# Substitutions in a minibinder against a thioredoxin family protein

An exposed tryptophan, just ahead of a cysteine and a proline in the thioredoxin active-site motif, marks the binding site. The target is a thioredoxin family protein from Eubacteriales, possibly one domain of it, and the binder has 63 residues.

Target sequence: MAVKQIDPKSFEAEVSRSELPVLLEFYASWCPRCAMMEDVLEQFTAEQSGRIKVYSMEEEQAAQLMEYYGVDRVPAFLAFYNGKVTGVIVGGTSKEALESMFRRK

Starting binder: NYELFEKMPEKARRYFLRAVEEVAESGDEELLEFAIRLFRENGVKMSKKEFKELMKEIYKRLQ

Co-folded model of the target and the binder:
């Protein structure tokens, strides 16, 4: 399942005010590690359909958000719940690590 | 060949350097293959041999 790209103007409505948990990826087109993560993120998206919203945002568009959240390189993965960051992974990762950011209890 | 590196677009050079550093630290051959393919697909004409030679040159400078 292809991951939807959002721009920073959509961040408040789609991420901060989301009723579902959100995974937001920051990426860059020239980034080899980001390219490797495409399949991982697509699989995660398909498996979590209806339970977790998954978005990506290109680093040039995400510059202010990345600064705000203290993220200085891509790929980066932020987990959001009720408008708050509940998990951050910077660098290449696994589907299992992404899943664990949304595990409760 | 360092000249090929200096002729890359500036953004591509930054990501190439980061990939070189990451491969050097991790030994991740899969990342190396993705980097070569990505740069070729974006018009950076470089052979695998040239890519590896350039990586070694840059790696030496990072020490």
């Amino acid at each position: 399942m292809a991951v939807k790209q959002i721009d920073p103007k959509s961040f408040e409505a789609e991420v901060s005010r989301s009723e579902l948990p959100v995974l937001l990826e920051f990426y860059a087109s020239w980034c080899p590690r980001c390219a490797m993560m495409e399949d991982v993120l697509e699989q995660f998206t398909a498996e979590q359909s209806g339970r977790i919203k998954v978005y990506s945002m290109e680093e040039e568009q995400a510059a202010q958000l990345m600064e705000y959240y203290g993220v200085d390189r891509v790929p980066a993965f932020l987990a959001f719940y009720n408008g708050k960051v509940t998990g951050v992974i910077v660098g290449g990762t696994s589907k299992e690590a992404l899943e664990s950011m949304f595990r409760r209890k | 060949n360092y000249e090929l590196f200096e002729k890359m677009p500036e953004k591509a050079r930054r990501y190439f350097l980061r990939a070189v550093e990451e491969v050097a630290e991790s030994g991740d051959e899969e990342l190396l293959e993705f980097a070569i393919r990505l740069f070729r697909e974006n018009g950076v004409k470089m052979s695998k041999k040239e890519f590896k030679e350039l990586m070694k040159e840059i790696y030496k400078r990072l020490q």

The binder's second and third helices surround the target's loop residue W30 and reach its helical residues P32, R33 and M36. All structures and effects on binding come from prediction and are plausible estimates, not measurements. Substitutions are always in the binder, and each mutant is compared with the parent sequence, the best design up to that point.

## F39P

F39, in helix 3, rests against the target's W30. The proline mutant ranks worse and has no reliable binding pose. Proline probably both removes an aromatic contact and disturbs the helix.

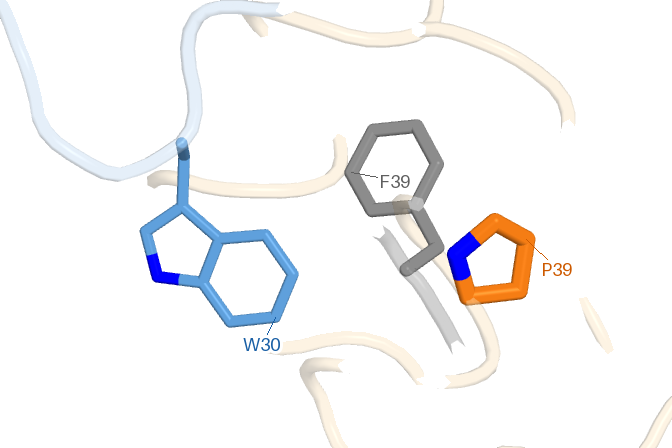
F39P overlaid on the parent's pose near W30, with the old side chain gray, the new one orange and target residues blue. Dashes in these pictures mark polar contacts in a single prediction; the description keeps to bonds found in a majority of the models.

## Y15W

Y15, in helix 2, contacts the target's A28, W30, C31, E59 and V74 and hydrogen-bonds to E59. Tryptophan is strongly disfavored by the calculation. The docking becomes uncertain, perhaps because the larger ring neither fits the space nor replaces the hydroxyl.

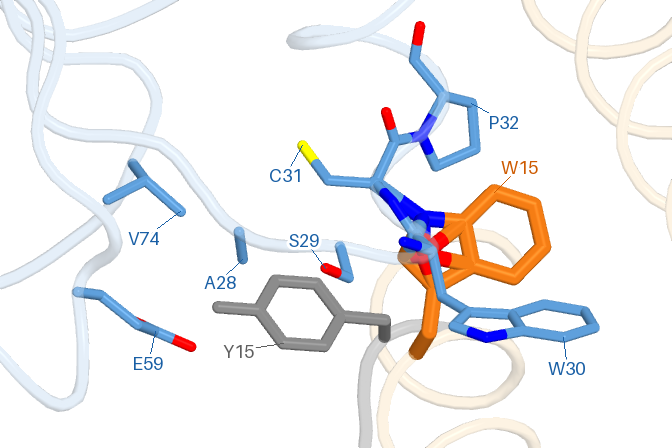
Y15W with target residues including W30, C31, E59 and V74.

## A12N and A19S

Both alanines lie in helix 2, A12 against the target's W30 and A19 against its P32. The double mutant comes out far behind in the prediction, with no dependable pose. Polar groups may suit these nonpolar contacts poorly, though the two effects cannot be separated.

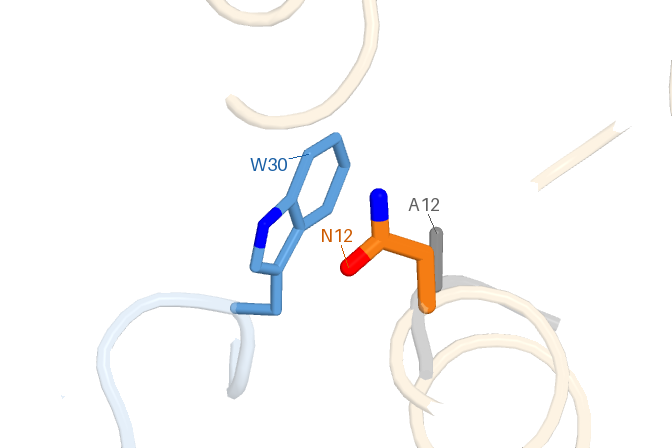
A12N beside the target's W30.

## N42K

N42, in helix 3, touches the target's W30. With lysine, the design is expected to be a much stronger binder and becomes the parent sequence. K42 contacts both S29 and W30 of the target, plausibly laying its long aliphatic stem along the ring while its amino group reaches the serine.

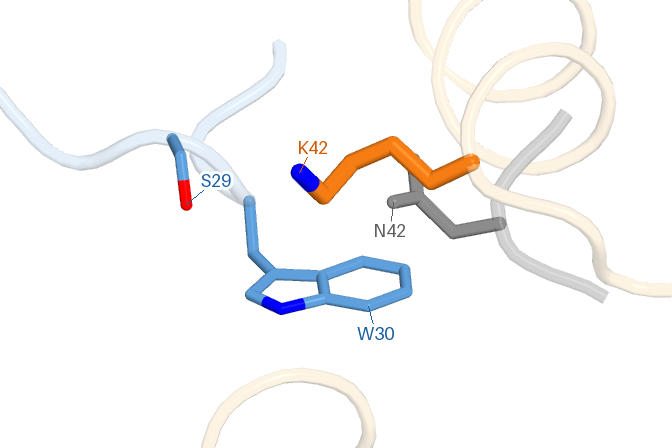
N42K with the target's S29 and W30.

## N1P

N1, at the binder's amino terminus, has no lasting contact with the target. Proline is predicted to be harmless but offers no clear gain, so it is not kept. It too stays clear of the interface.

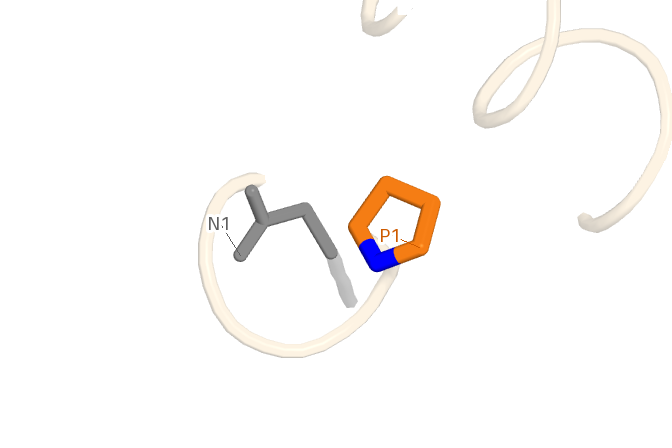
N1P, with no target residue near enough to draw.

## Y15D

Aspartate replaces the tyrosine that spans the target's A28, W30, C31, E59 and V74. The mutant ranks far worse, and its placement is unresolved. A short acid would give up the ring's packing and could repel the target's E59.

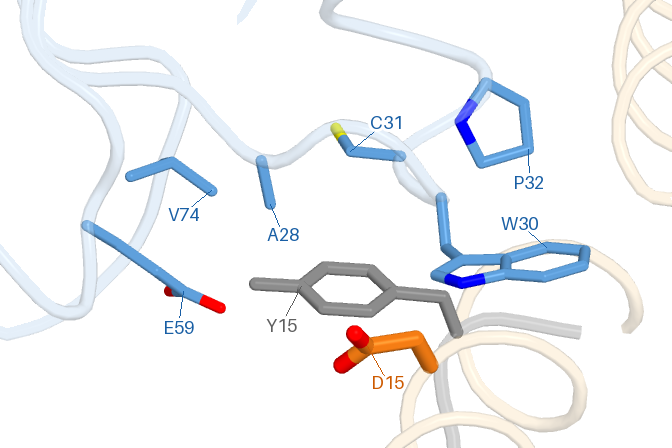
Y15D overlaid on the parent's pose, near the target's W30, E59 and V74.

## K11H and E22I

In helix 2, K11 lies on the target's W30 and forms salt bridges with its E58 and E60, while E22 pairs with its R33. Together the substitutions are predicted to be very harmful. No trustworthy pose emerges, possibly because both sets of charge pairs are removed at once.

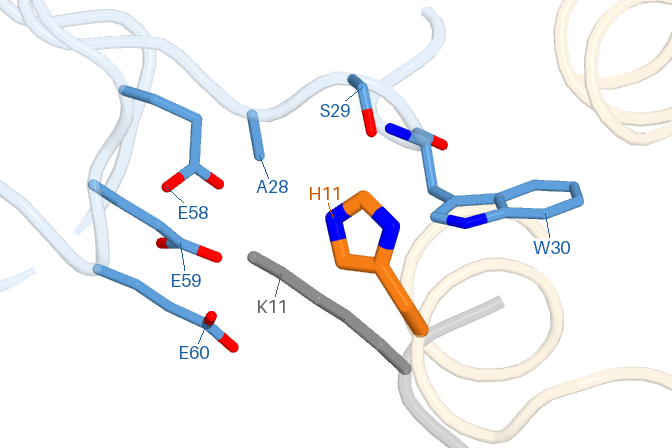
K11H overlaid on the parent's pose, near the target's W30, E58, E59 and E60.

## E22Q

Glutamine keeps the shape of E22 but lacks the charge that pairs with the target's R33. The calculation strongly disfavors it and finds no convincing pose. This suggests that the charge itself matters.

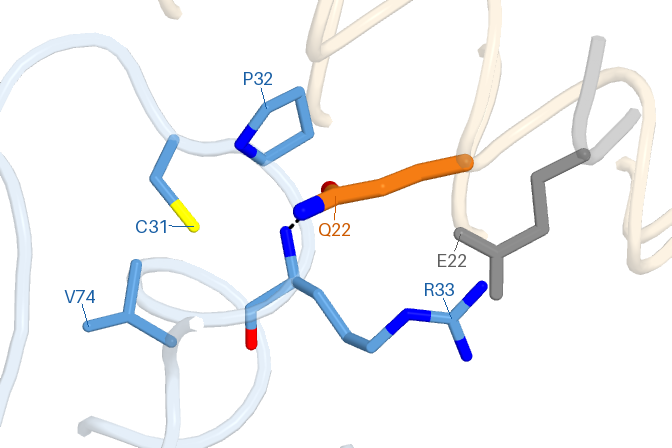
E22Q with the target's P32 and R33.

## L31V and L38E

In helix 3, L31 covers the target's P32, R33 and M36, and L38 its W30, C31 and P32. This mutant is expected to be a much weaker binder. Its pose is uncertain, and either the shortened side chain or the acid on a nonpolar patch could be responsible.

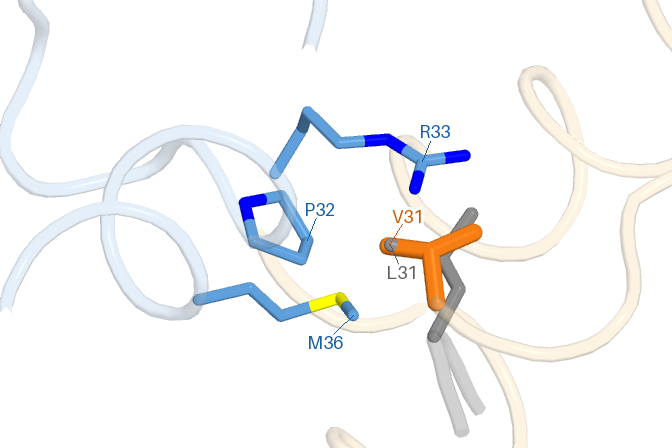
L31V with the target's P32, R33 and M36.

## F34V

F34, in helix 3, leans on the target's A35 and M36. Valine comes out ahead in the prediction and joins the parent sequence. V34 keeps the target's M36 and exchanges A35 for P32, so a smaller side chain may let the helices sit together more comfortably.

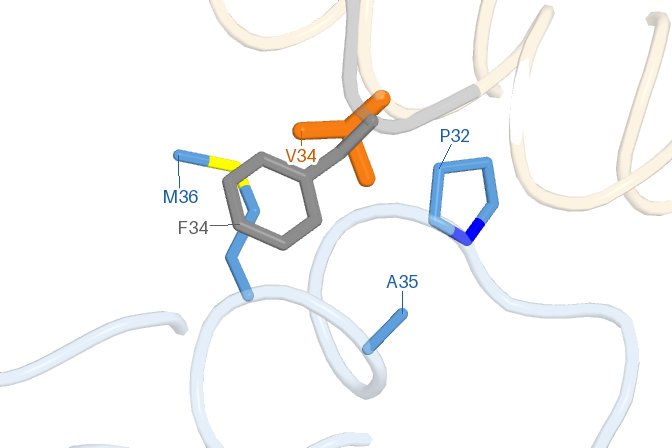
F34V with the target's P32, A35 and M36.

## E22Q with V34 present

The glutamate paired with the target's R33 again becomes glutamine, now in the updated parent. The mutant ranks far worse.

Q22 still touches R33 and hydrogen-bonds with it through backbone atoms. The binder's R18 and E25 gain salt bridges to the target's E59 and R33, respectively, and its A19 settles on P32. However, binder K11 loses its bridges to E59 and E60, and Y15 leaves A28. The interface appears to shift, and the new contacts seem not to compensate.

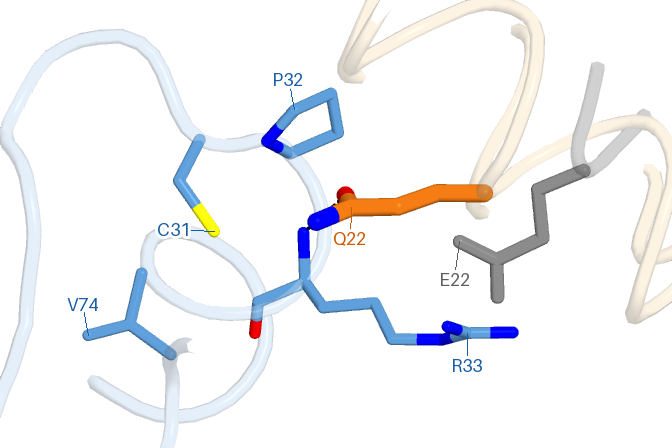
E22Q in the V34 background, with the target's P32 and R33.

## L38Q

L38 sits on the target's W30, C31 and P32. Glutamine is predicted to be very harmful. Q38 still touches W30 and P32 and hydrogen-bonds to the target backbone at S29 and C31. The binder's F39 also reaches P32, and its K42 bonds to the S29 backbone. These additions probably fail to repay the cost of burying an amide in place of leucine.

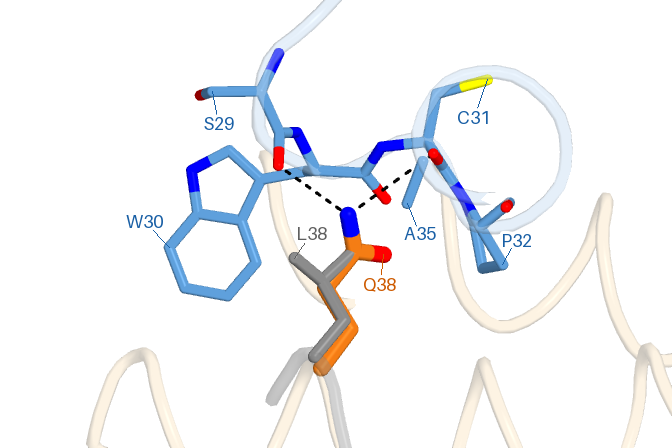
L38Q with the target's S29, W30, C31 and P32.

## K42M

K42 contacts the target's S29 and W30. With methionine, the design falls far behind in the prediction. M42 retains only W30, and the binder's K11 loses its salt bridge to the target's E59. A long nonpolar stem seems insufficient without lysine's charged tip.

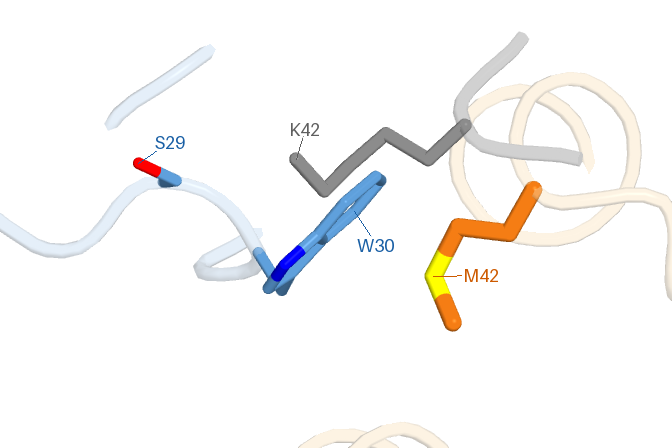
K42M with the target's S29 and W30.

## V34A and L38Y

V34 touches the target's P32 and M36, and L38 its W30, C31 and P32. The pair is heavily disfavored by the calculation, and no reliable pose is found. Tyrosine may crowd the site or alanine may leave a gap, which this mutant alone cannot distinguish.

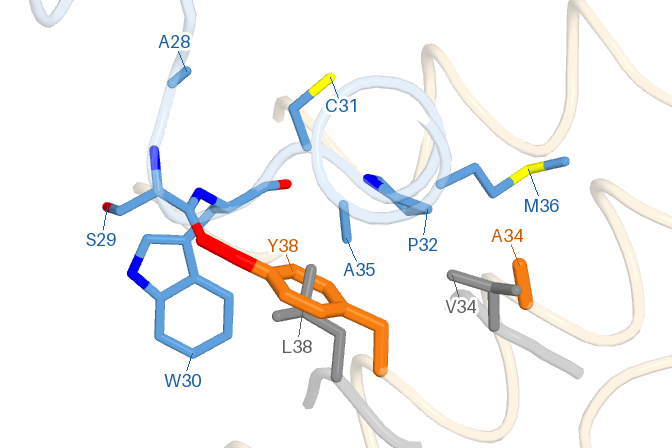
V34A and L38Y with target residues including W30, P32 and M36.

## V34A

Here alanine alone replaces the valine that contacts the target's P32 and M36. The mutant ranks about the same, and the parent keeps valine. A34 touches only M36, so the P32 contact seems dispensable. This points to L38Y as the likely problem in the preceding pair.

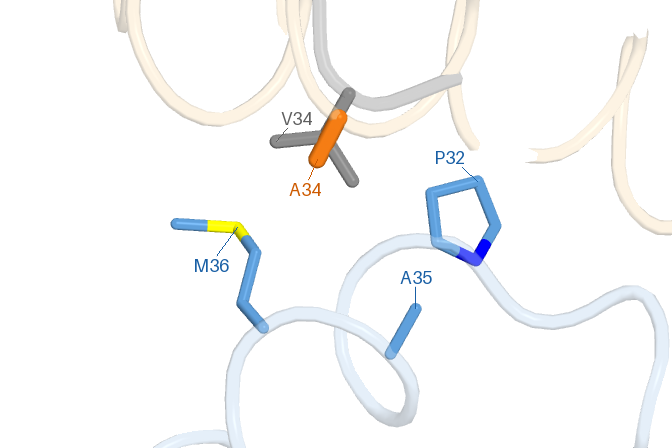
V34A with the target's P32, A35 and M36.

## A12L

The methyl group of A12 meets the target's W30. Leucine is expected to make a far weaker binder. L12 still touches W30, but the binder's K11, Y15 and K42 lose the target's E59, V74 and S29, respectively. The extra bulk probably pushes the binder out of position.

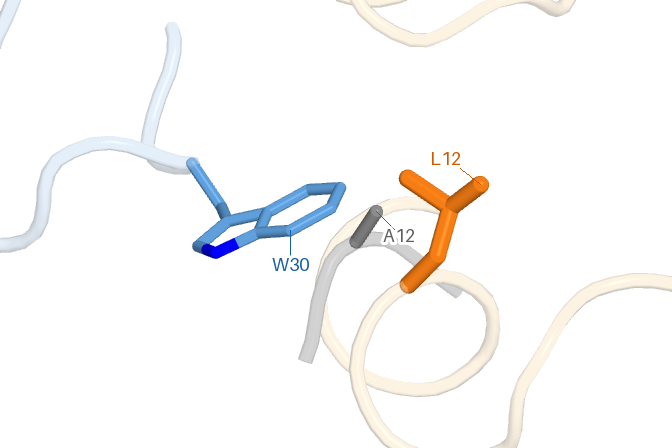
A12L beside the target's W30.

## P9I

P9, in a loop before helix 2, only grazes the target's W30. The isoleucine mutant ranks far worse. I9 makes no lasting contact, the binder's K11 loses the target's E59, and Y15 loses V74. Proline's rigidity may help position the helix that carries them.

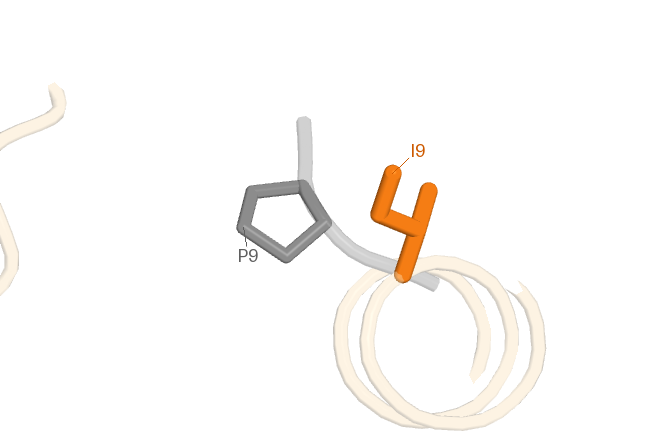
P9I with the parent overlaid on the mutant's pose and no target residue near enough to draw.

## L17E and A19L

Both positions are in helix 2, where L17 has no persistent target contact and A19 brushes the target's P32. The combination is favored by the calculation and is kept. E17 remains off the interface and L19 only skims P32, so the contacts do not explain the gain, and neither substitution can be credited alone.

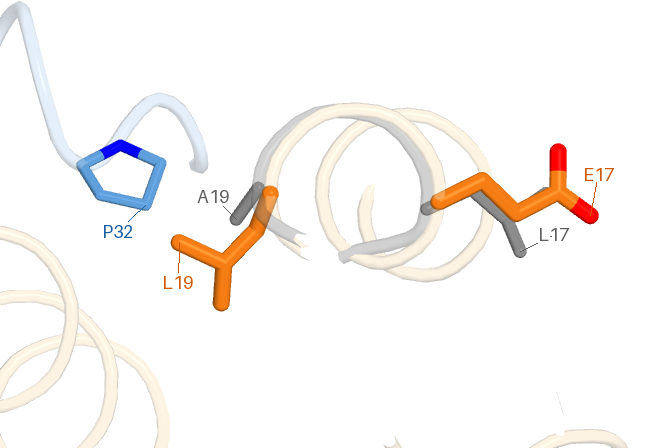
L17E and A19L with the target's P32.

## Final design

The best design carries L17E, A19L, F34V and N42K. It is expected to be a much stronger binder than the starting sequence, and its interface is predicted with confidence.

Final binder: NYELFEKMPEKARRYFERLVEEVAESGDEELLEVAIRLFREKGVKMSKKEFKELMKEIYKRLQ

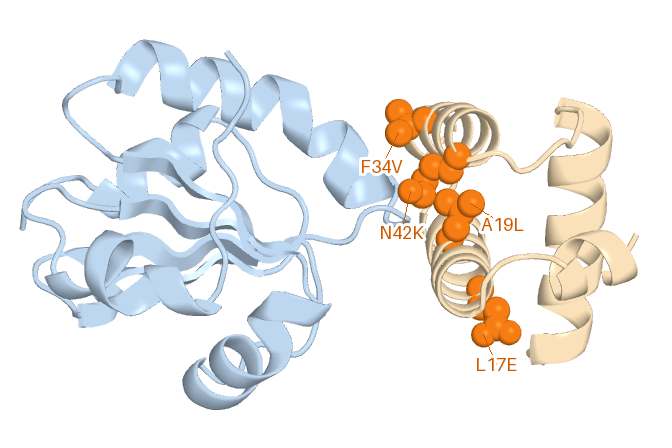
The final complex, with the target pale blue, the binder pale orange and the substituted side chains as orange spheres.

## What the predictions favor at this site

The predictions favor a close enclosure of the target's W30, supplied by the binder's P9, K11, A12, Y15, L38, F39, K42 and V44. Fit appears to matter more than bulk, with alanine preferred at 12, tyrosine at 15 and leucine at 38. Position 42 does best with lysine, which lies on W30 and hydrogen-bonds to the target's S29.

Over the target's P32 and M36, the binder presents a largely nonpolar face built on L31, V34 and A35, with valine or alanine preferred to phenylalanine at 34. Complementary charges flank this core: the binder's E22 and D28 pair with the target's R33, and its K11 with E60. The charge at 22 is the best supported, since K11 is changed only in combination and D28 is untested.

The predictions argue against enlarging binder residues 12 or 15, placing an acid at 15 or a polar side chain at 38, neutralizing 22 or 42, replacing P9, and putting proline at 39. Extra hydrogen bonds are no assurance of stronger predicted binding when they come at the expense of nonpolar packing or an established salt bridge.